Client: A loop glutamate stands out at this site on a Campylobacter Opr family porin, within reach of several residues of my nanobody.

Target: MGATYKFDGGFSAKAYVLHANDVFAGVGSKAMYDCTINDDWSVGGMIHYAQSDEKKIKDDGKMFEATAYAKFQDHKLTLGYTKSGKAIGWGSLNLTGDHIVPFEEGDVMYERDAKTFYAMLDTQIEKLNLTALAGTTIYKLKGGDDTNYRQHELSVWASYPLMKNLKAFIAYDQVFKAQPGYPALTQIGAGLSYSF

Starting nanobody: QVQLVESGGGLVQAGGSLRLSCAASGFDFVRTRDHWYRQAPGKEREWVAAIKFFRKRTHYADSVKGRFTISRDNAKNTVYLQMNSLKPEDTAVYYCNVIELDTFGDTKSYWGQGTQVTVSA

Modelled complex:
Amino acid sequence: MGATYKFDGGFSAKAYVLHANDVFAGVGSKAMYDCTINDDWSVGGMIHYAQSDEKKIKDDGKMFEATAYAKFQDHKLTLGYTKSGKAIGWGSLNLTGDHIVPFEEGDVMYERDAKTFYAMLDTQIEKLNLTALAGTTIYKLKGGDDTNYRQHELSVWASYPLMKNLKAFIAYDQVFKAQPGYPALTQIGAGLSYSF
Amino acid sequence: QVQLVESGGGLVQAGGSLRLSCAASGFDFVRTRDHWYRQAPGKEREWVAAIKFFRKRTHYADSVKGRFTISRDNAKNTVYLQMNSLKPEDTAVYYCNVIELDTFGDTKSYWGQGTQVTVSA
């Protein structure tokens, strides 16, 4: 449940409430900026904060996200940052869909005192759609000591339309230095995707 | 127009099994995260399970872990929820939710209409 308000000059804001009986209650807000500079360029950014009141845990879940983008024609570069709460990370907030989910193996973003930095390129070259993502998370384990752990992830996704409703795709994802409980991975997929 | 259509719900006795399907139309599962949610009468919608594109990681709510299995068939654009050892507490409308991994600020989230699951004691 929420509301969005648009201001003059490309600014907007959104506020919302979350509720799950016997699990948590939460609130969140976003501030967004989008500017079409000319026919070729646009830029923008977003900041987002949310906090939970957990029914079974003393501490609150907390999360902060910030992004900035620049887009030139069919090419968009986004830089992003997230920060999780010092006590219990996101708490139950990761159960909602109103947040950015940049990584395929990004569950470490939800850990305690996690700081995530990423860059994402979305581009279309003729019919080829390509997304590349690289980033890193520095985090502490929930329930653990103050040891810092690190995870890095690189992803590339490409698709090409073959005919109406049918695309070919290739996907690559690499996780580096994933410890503990979060193994390092190489994941490769290719195939066809049909939309009805 | 994007549509998600759930099916496979029904009435089953406790201890039984059901398999739910969520078929997508007008939508391309290129880079998404798929979820199942449920809503019991008089309660808020709760998350049940999640699966990522590469299907190496699945996630479950504690209340269903070990009993439910989420899977995805990318060629059919279909997400499944296999529900075993069903309990009366699992009675709810089950919703498919697909989140498109968005490049700026706003996650695009799609919901199905729901399918009823009723578990008799």

Consultant: That is target E104, in an acidic loop that also includes D98 and E105. Numbering runs sequentially along each chain, without an antibody scheme. All structures and outcomes here are model predictions, plausible but untested.

Client: What about K52R with F104G in the binder?

Consultant: In CDR2, K52 contacts target E104 and pairs with D107. In CDR3, F104 lies against target strand residues including M46 and Y69. The mutant outperforms the start in silico and becomes the reference. R52 adds a salt bridge to target E105, while G104 gives up most of the ring's contacts. Arginine's broad charged tip may suit this acidic loop, though neither change is isolated.

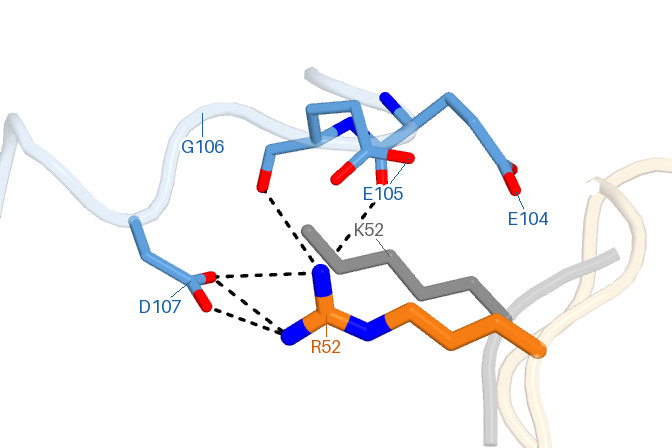
K52R beside target E104, E105 and D107, with the old side chain gray, the new one orange and target residues blue. In every panel, a dashed line is a polar contact in that particular model; only those that persist from model to model count as bonds in the text.

Client: And R31S with G104T?

Consultant: R31, in CDR1, rests on target W157, and G104 grazes target M46. This is a far poorer predicted binder, with no reliable placement, so contacts cannot say which change is responsible.

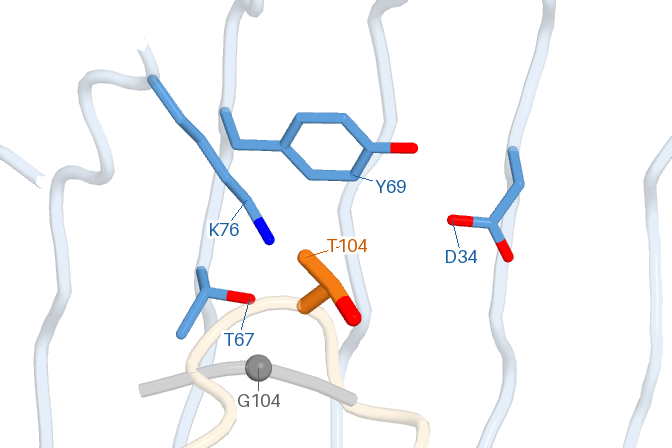
G104T near target D34, T67, Y69 and K76.

Client: Suppose those same residues, by target W157 and M46, become R31K and G104A?

Consultant: The mutant underperforms in silico. K31 pairs with target D122 and A104 meets target Y69, but the pose shifts and R52 loses its salt bridge to target E105. The new contacts may come at the expense of the loop fit.

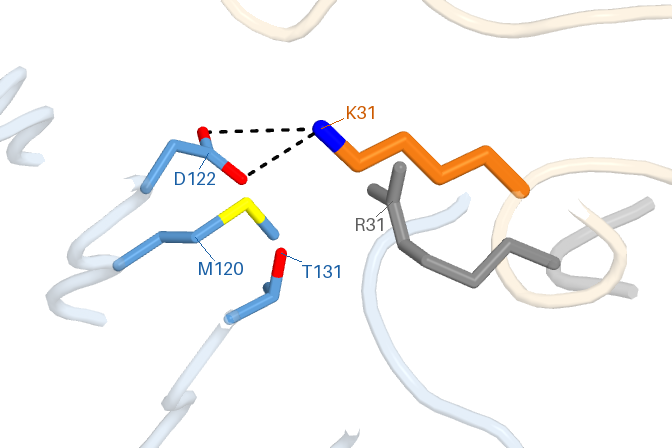
R31K near target M120, D122 and T131, with the old binder laid onto the new pose.

Client: What happens with F53L and L101V?

Consultant: F53 sits against target W157, F169 and A171, and binder L101 against target V101. Together the changes make a much poorer predicted binder, without a dependable pose. Smaller side chains may underfill these nonpolar spots, but that is conjecture.

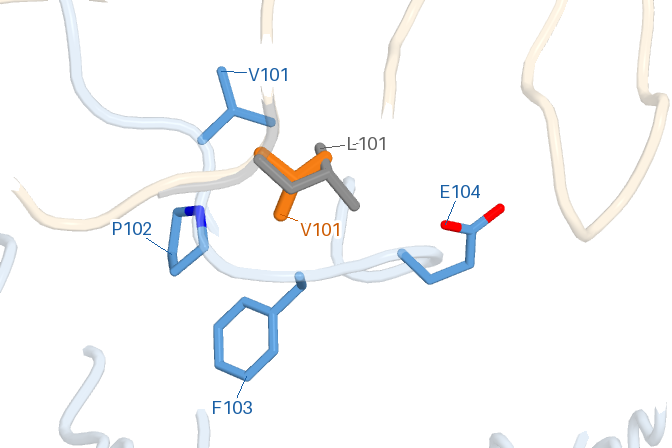
Binder L101V beside target V101, P102 and F103.

Client: How about G105I and D106E in CDR3?

Consultant: G105 makes a backbone hydrogen bond to target K30, with which D106 forms a salt bridge. This mutant is a better predicted binder and takes over as the reference. I105 keeps the hydrogen bond and covers target M32, G45, M46 and Y69, while E106 trades the salt bridge for contact with M32. Burying that largely nonpolar strand surface probably helps.

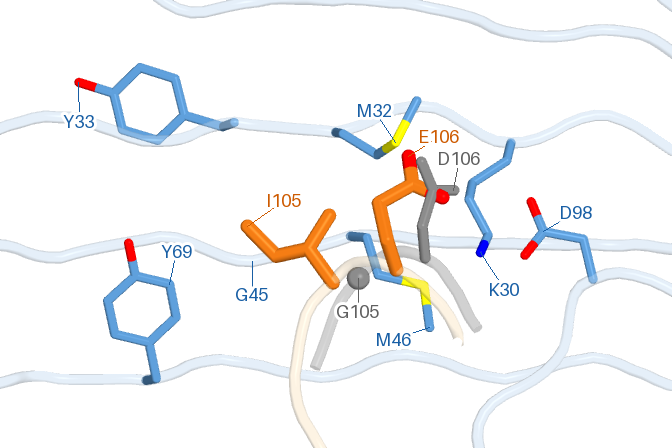
G105I and D106E among target K30, M32, M46 and Y69.

Client: And D102N with T107N?

Consultant: D102 bonds backbone to backbone with target V101, and T107 hydrogen-bonds to target D98 and H99. The pair outperforms the reference in silico, so both carry forward. N102 hydrogen-bonds to target K76 and D122, whereas N107 only brushes H99. A neutral amide can both donate and accept hydrogen bonds, which may suit a spot between opposite charges.

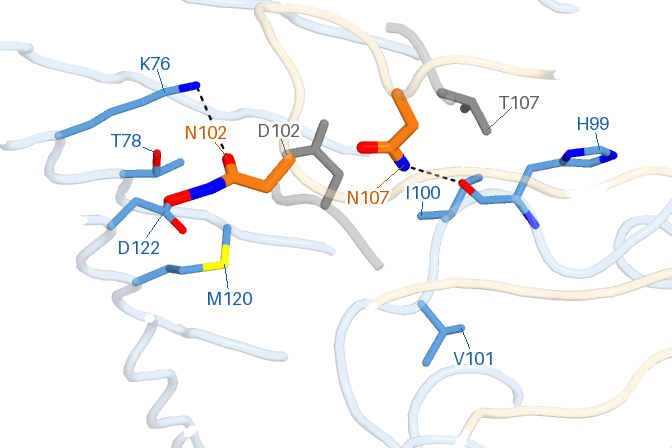
D102N and T107N near target K76, H99 and D122.

Client: What of V30F, R33Y, R52G and I105K together?

Consultant: V30 touches target W157 and F169. R33 and R52 hold the acidic loop through salt bridges and backbone hydrogen bonds, and I105 covers target M46 and Y69. The mutant underperforms badly in silico. F30 spreads further over the strands, but the other replacements hardly reach the target. Losing the arginines' network and the isoleucine's packing likely outweighs any gain.

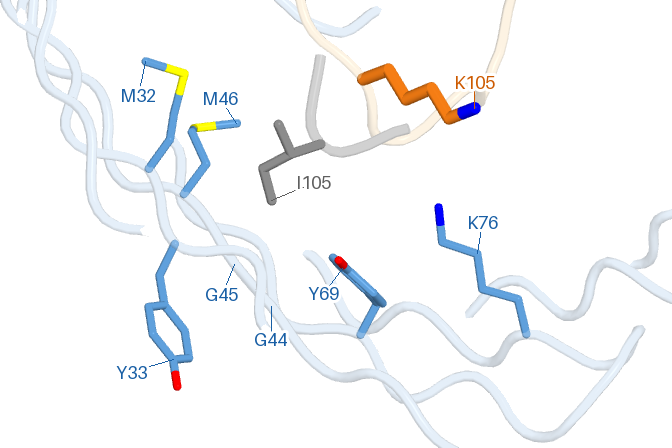
I105K near target M32, M46 and Y69.

Client: Then F54R, R57T, I99Y and N107S?

Consultant: F54 nestles among target E104, A171, Y172 and I188, and R57 pairs with target E105. I99 and N107 lie by target H99. The result is a far poorer predicted binder. R54 gains salt bridges to target E104 and D173, and Y99 and S107 bond to the loop, but the ring's broad packing and R57's salt bridge disappear. The new polar contacts seemingly cannot compensate.

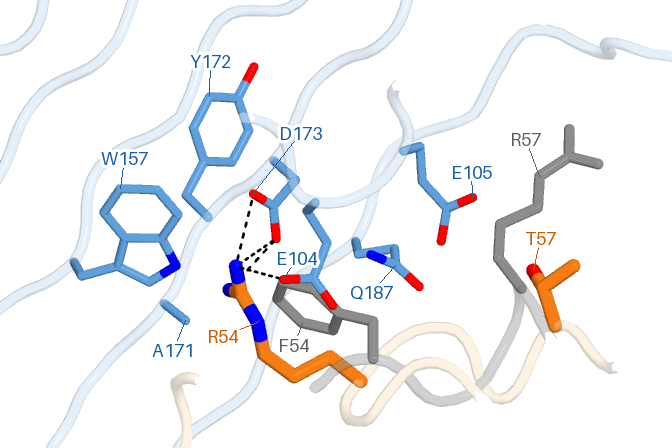
F54R and R57T near target E104, E105 and D173.

Client: How does R33G fare with I99L?

Consultant: R33 pairs with target D98 and E104 and bonds to the backbone from V101 to F103, while I99 touches target H99. In silico, the mutant underperforms. G33 makes no lasting contact, L99 moves to target V101, and R52 loses its salt bridge to target D107. R33 may therefore help position its neighbor.

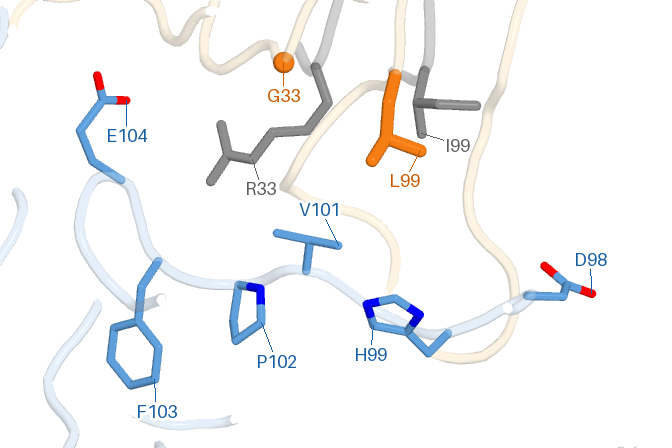
R33G and I99L beside target D98, H99 and V101 to E104.

Client: What about R52L with G104F, restoring the original ring?

Consultant: R52 engages target D98, E104, D107 and Y110, and G104 now skims target K76. This is a much poorer predicted binder, with no trustworthy pose. Leucine cannot reproduce arginine's polar bonds, a plausible cause, although the ring might also fit badly beside I105.

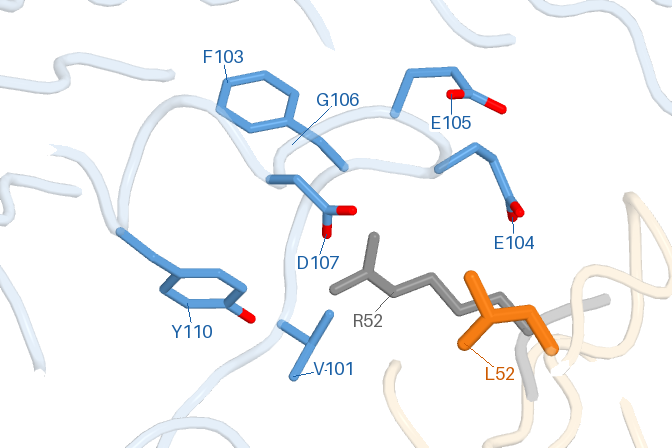
R52L near target E104, D107 and Y110.

Client: And F27T with E106Y?

Consultant: F27 has no persistent target contact, and E106 leans on target M32. The mutant underperforms by a wide margin in silico. Y106 keeps M32 and hydrogen-bonds to target D34, and T27 grazes target S195, yet F53 loses its hold on target E104 and A171. The local contacts don't explain this, though F27 may support CDR1's shape.

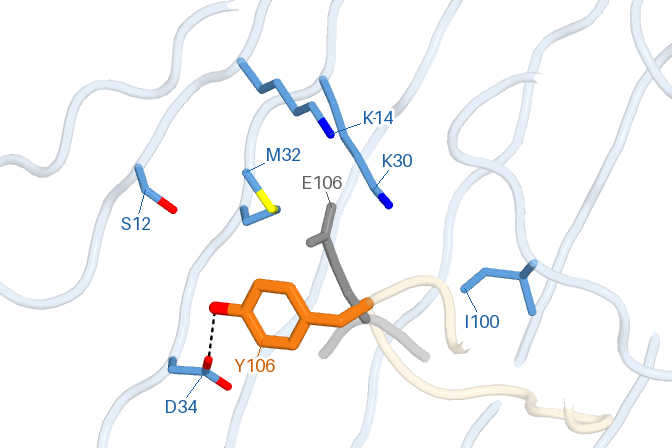
E106Y near target K30, M32 and D34.

Client: Suppose we combine R33Y, L101I, G104V and E106L?

Consultant: R33 grips the acidic loop and E106 touches target M32, while L101 and G104 make only glancing contacts. They give a far poorer predicted binder that cannot be reliably placed. Losing R33 is a reasonable suspect, but the effects are inseparable.

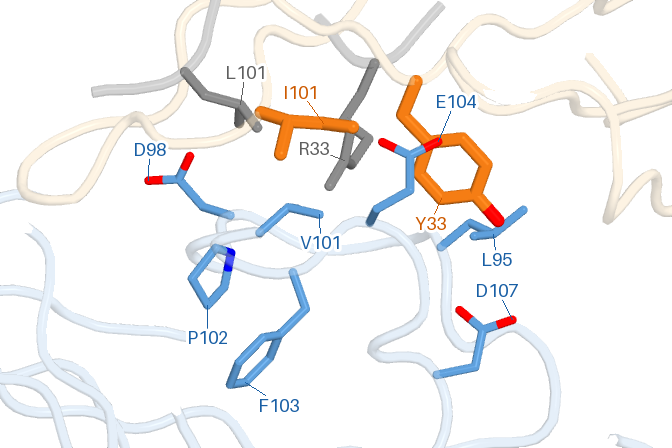
Binder R33Y and L101I near target D98, V101 and E104.

Client: What do R33D and R57L do?

Consultant: They replace arginines paired with target D98 and E104, and with target E105, respectively. The mutant strongly underperforms in silico. D33 only brushes target L95 and V101, and L57 has no stable partner. Removing positive charges and adding a negative one probably clashes with the loop's acidity.

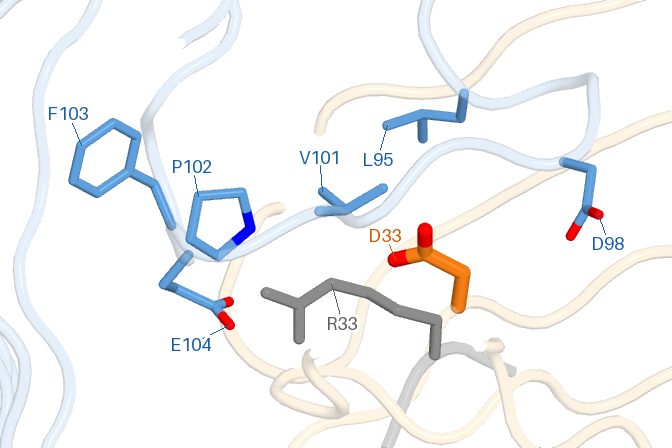
R33D beside target L95, D98, V101 and E104.

Client: And R57L with L101V, leaving R33 alone?

Consultant: R57 pairs with target E105, and L101 lightly touches target V101 and P102. It is a poorer predicted binder. L57 merely grazes target D107, and the binder's V101 remains peripheral. The lost salt bridge is the likelier cost.

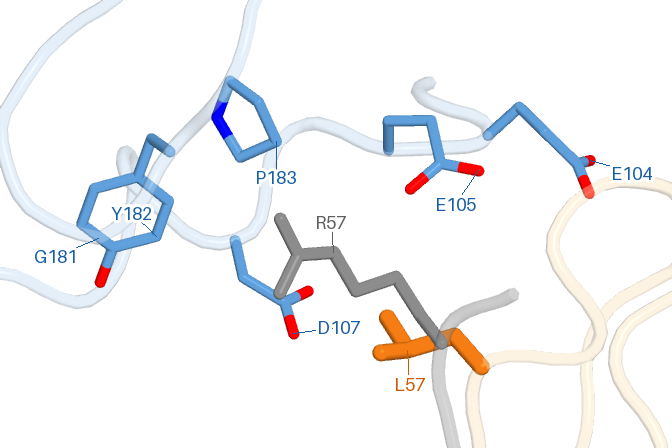
R57L near target E105, D107 and Y182.

Client: What about R33Y with R52L?

Consultant: Both arginines bind target D98 and the loop backbone. Their replacement yields a much poorer predicted binder. Y33 and L52 still touch target V101, but their polar bonds are gone, and F53 loses its backbone bond to target E104. Shape contact alone appears insufficient here, even with R31 stepping in to pair with that glutamate.

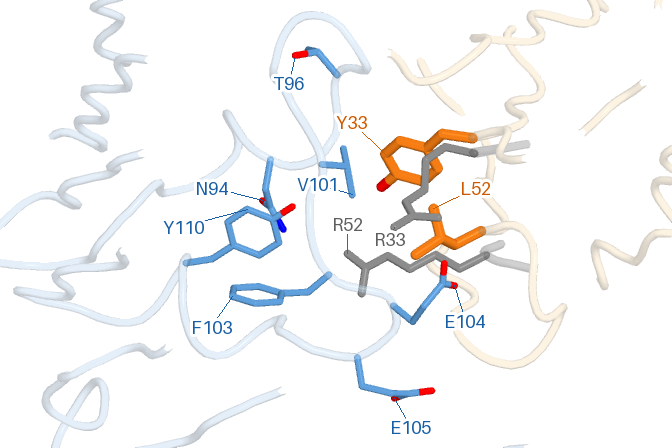
R52L and R33Y near target V101, E104 and Y110.

Client: How about F53L with F54V?

Consultant: Both phenylalanines make backbone hydrogen bonds to target E104 and lay their rings on the strands around target A171. This mutant underperforms heavily in silico. L53 reaches only target W157, V54 only target Q187, and those backbone bonds vanish. The rings probably fill the surface while also aligning CDR2 with the loop.

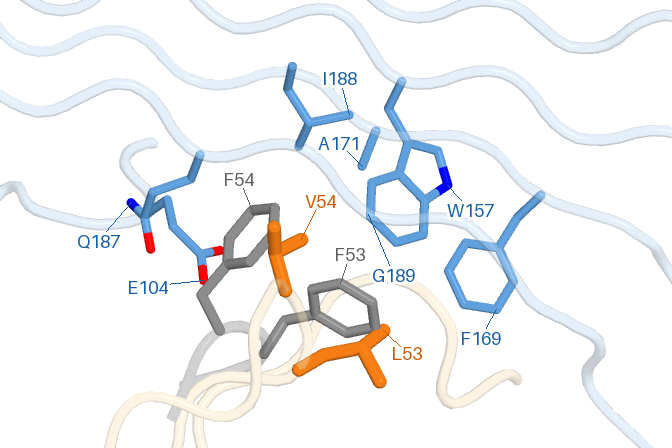
F53L and F54V near target E104, W157, A171 and Q187.

Client: And F29G, V30I, R55G and I99V?

Consultant: F29 and R55 lack consistent target contacts, V30 rests on target W157 and F169, and I99 on target H99. The mutant outperforms the reference in silico and replaces it. I30 keeps the aromatic partners, while G29, G55 and V99 make only faint contacts. The backbones of F27 and D28 now bond to target K167. Glycine may let CDR1 settle closer, but no single change can be credited.

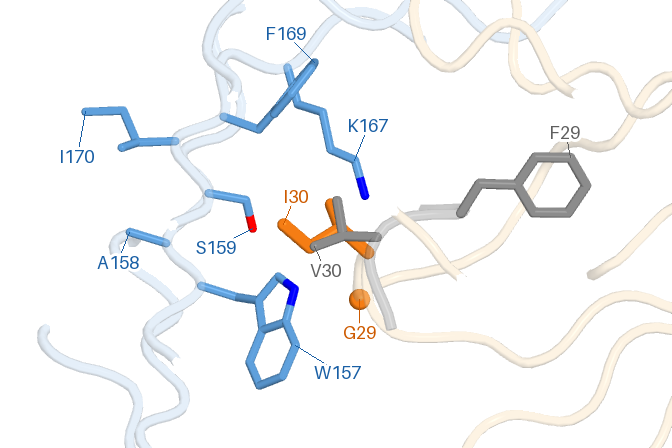
V30I and F29G near target W157, K167 and F169.

Client: Which design is best overall?

Consultant: That one, a far better predicted binder than the start, with a confidently modelled interface. It carries F29G, V30I, K52R, R55G, I99V, D102N, F104G, G105I, D106E and T107N.

Final nanobody: QVQLVESGGGLVQAGGSLRLSCAASGFDGIRTRDHWYRQAPGKEREWVAAIRFFGKRTHYADSVKGRFTISRDNAKNTVYLQMNSLKPEDTAVYYCNVVELNTGIENKSYWGQGTQVTVSA

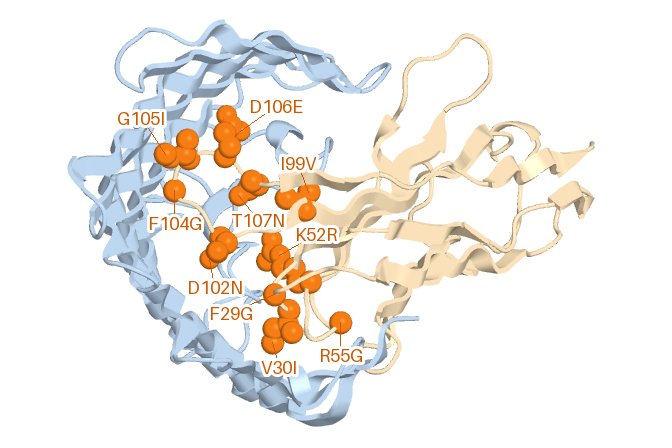
The final complex, with the target pale blue, the binder pale orange and side chains that differ from the start as orange spheres.

Client: So what does this target want from a binder?

Consultant: The predictions favor arginines at binder positions 33, 52 and 57, facing target D98, E105, D107 and the loop backbone around E104. They favor phenylalanines at 53 and 54 over the strands around target F169, A171 and I188, with isoleucine at 30 against target W157 and isoleucine at 105 over target M32 and Y69. Glycine at 104 and asparagine at 102 accompany the better designs.

They disfavor neutral or acidic replacements for those arginines, and smaller or charged replacements for the CDR2 rings. Added salt bridges do not appear to make up for lost packing or a shifted pose. Since every mutant combines changes, each positional preference remains an inference.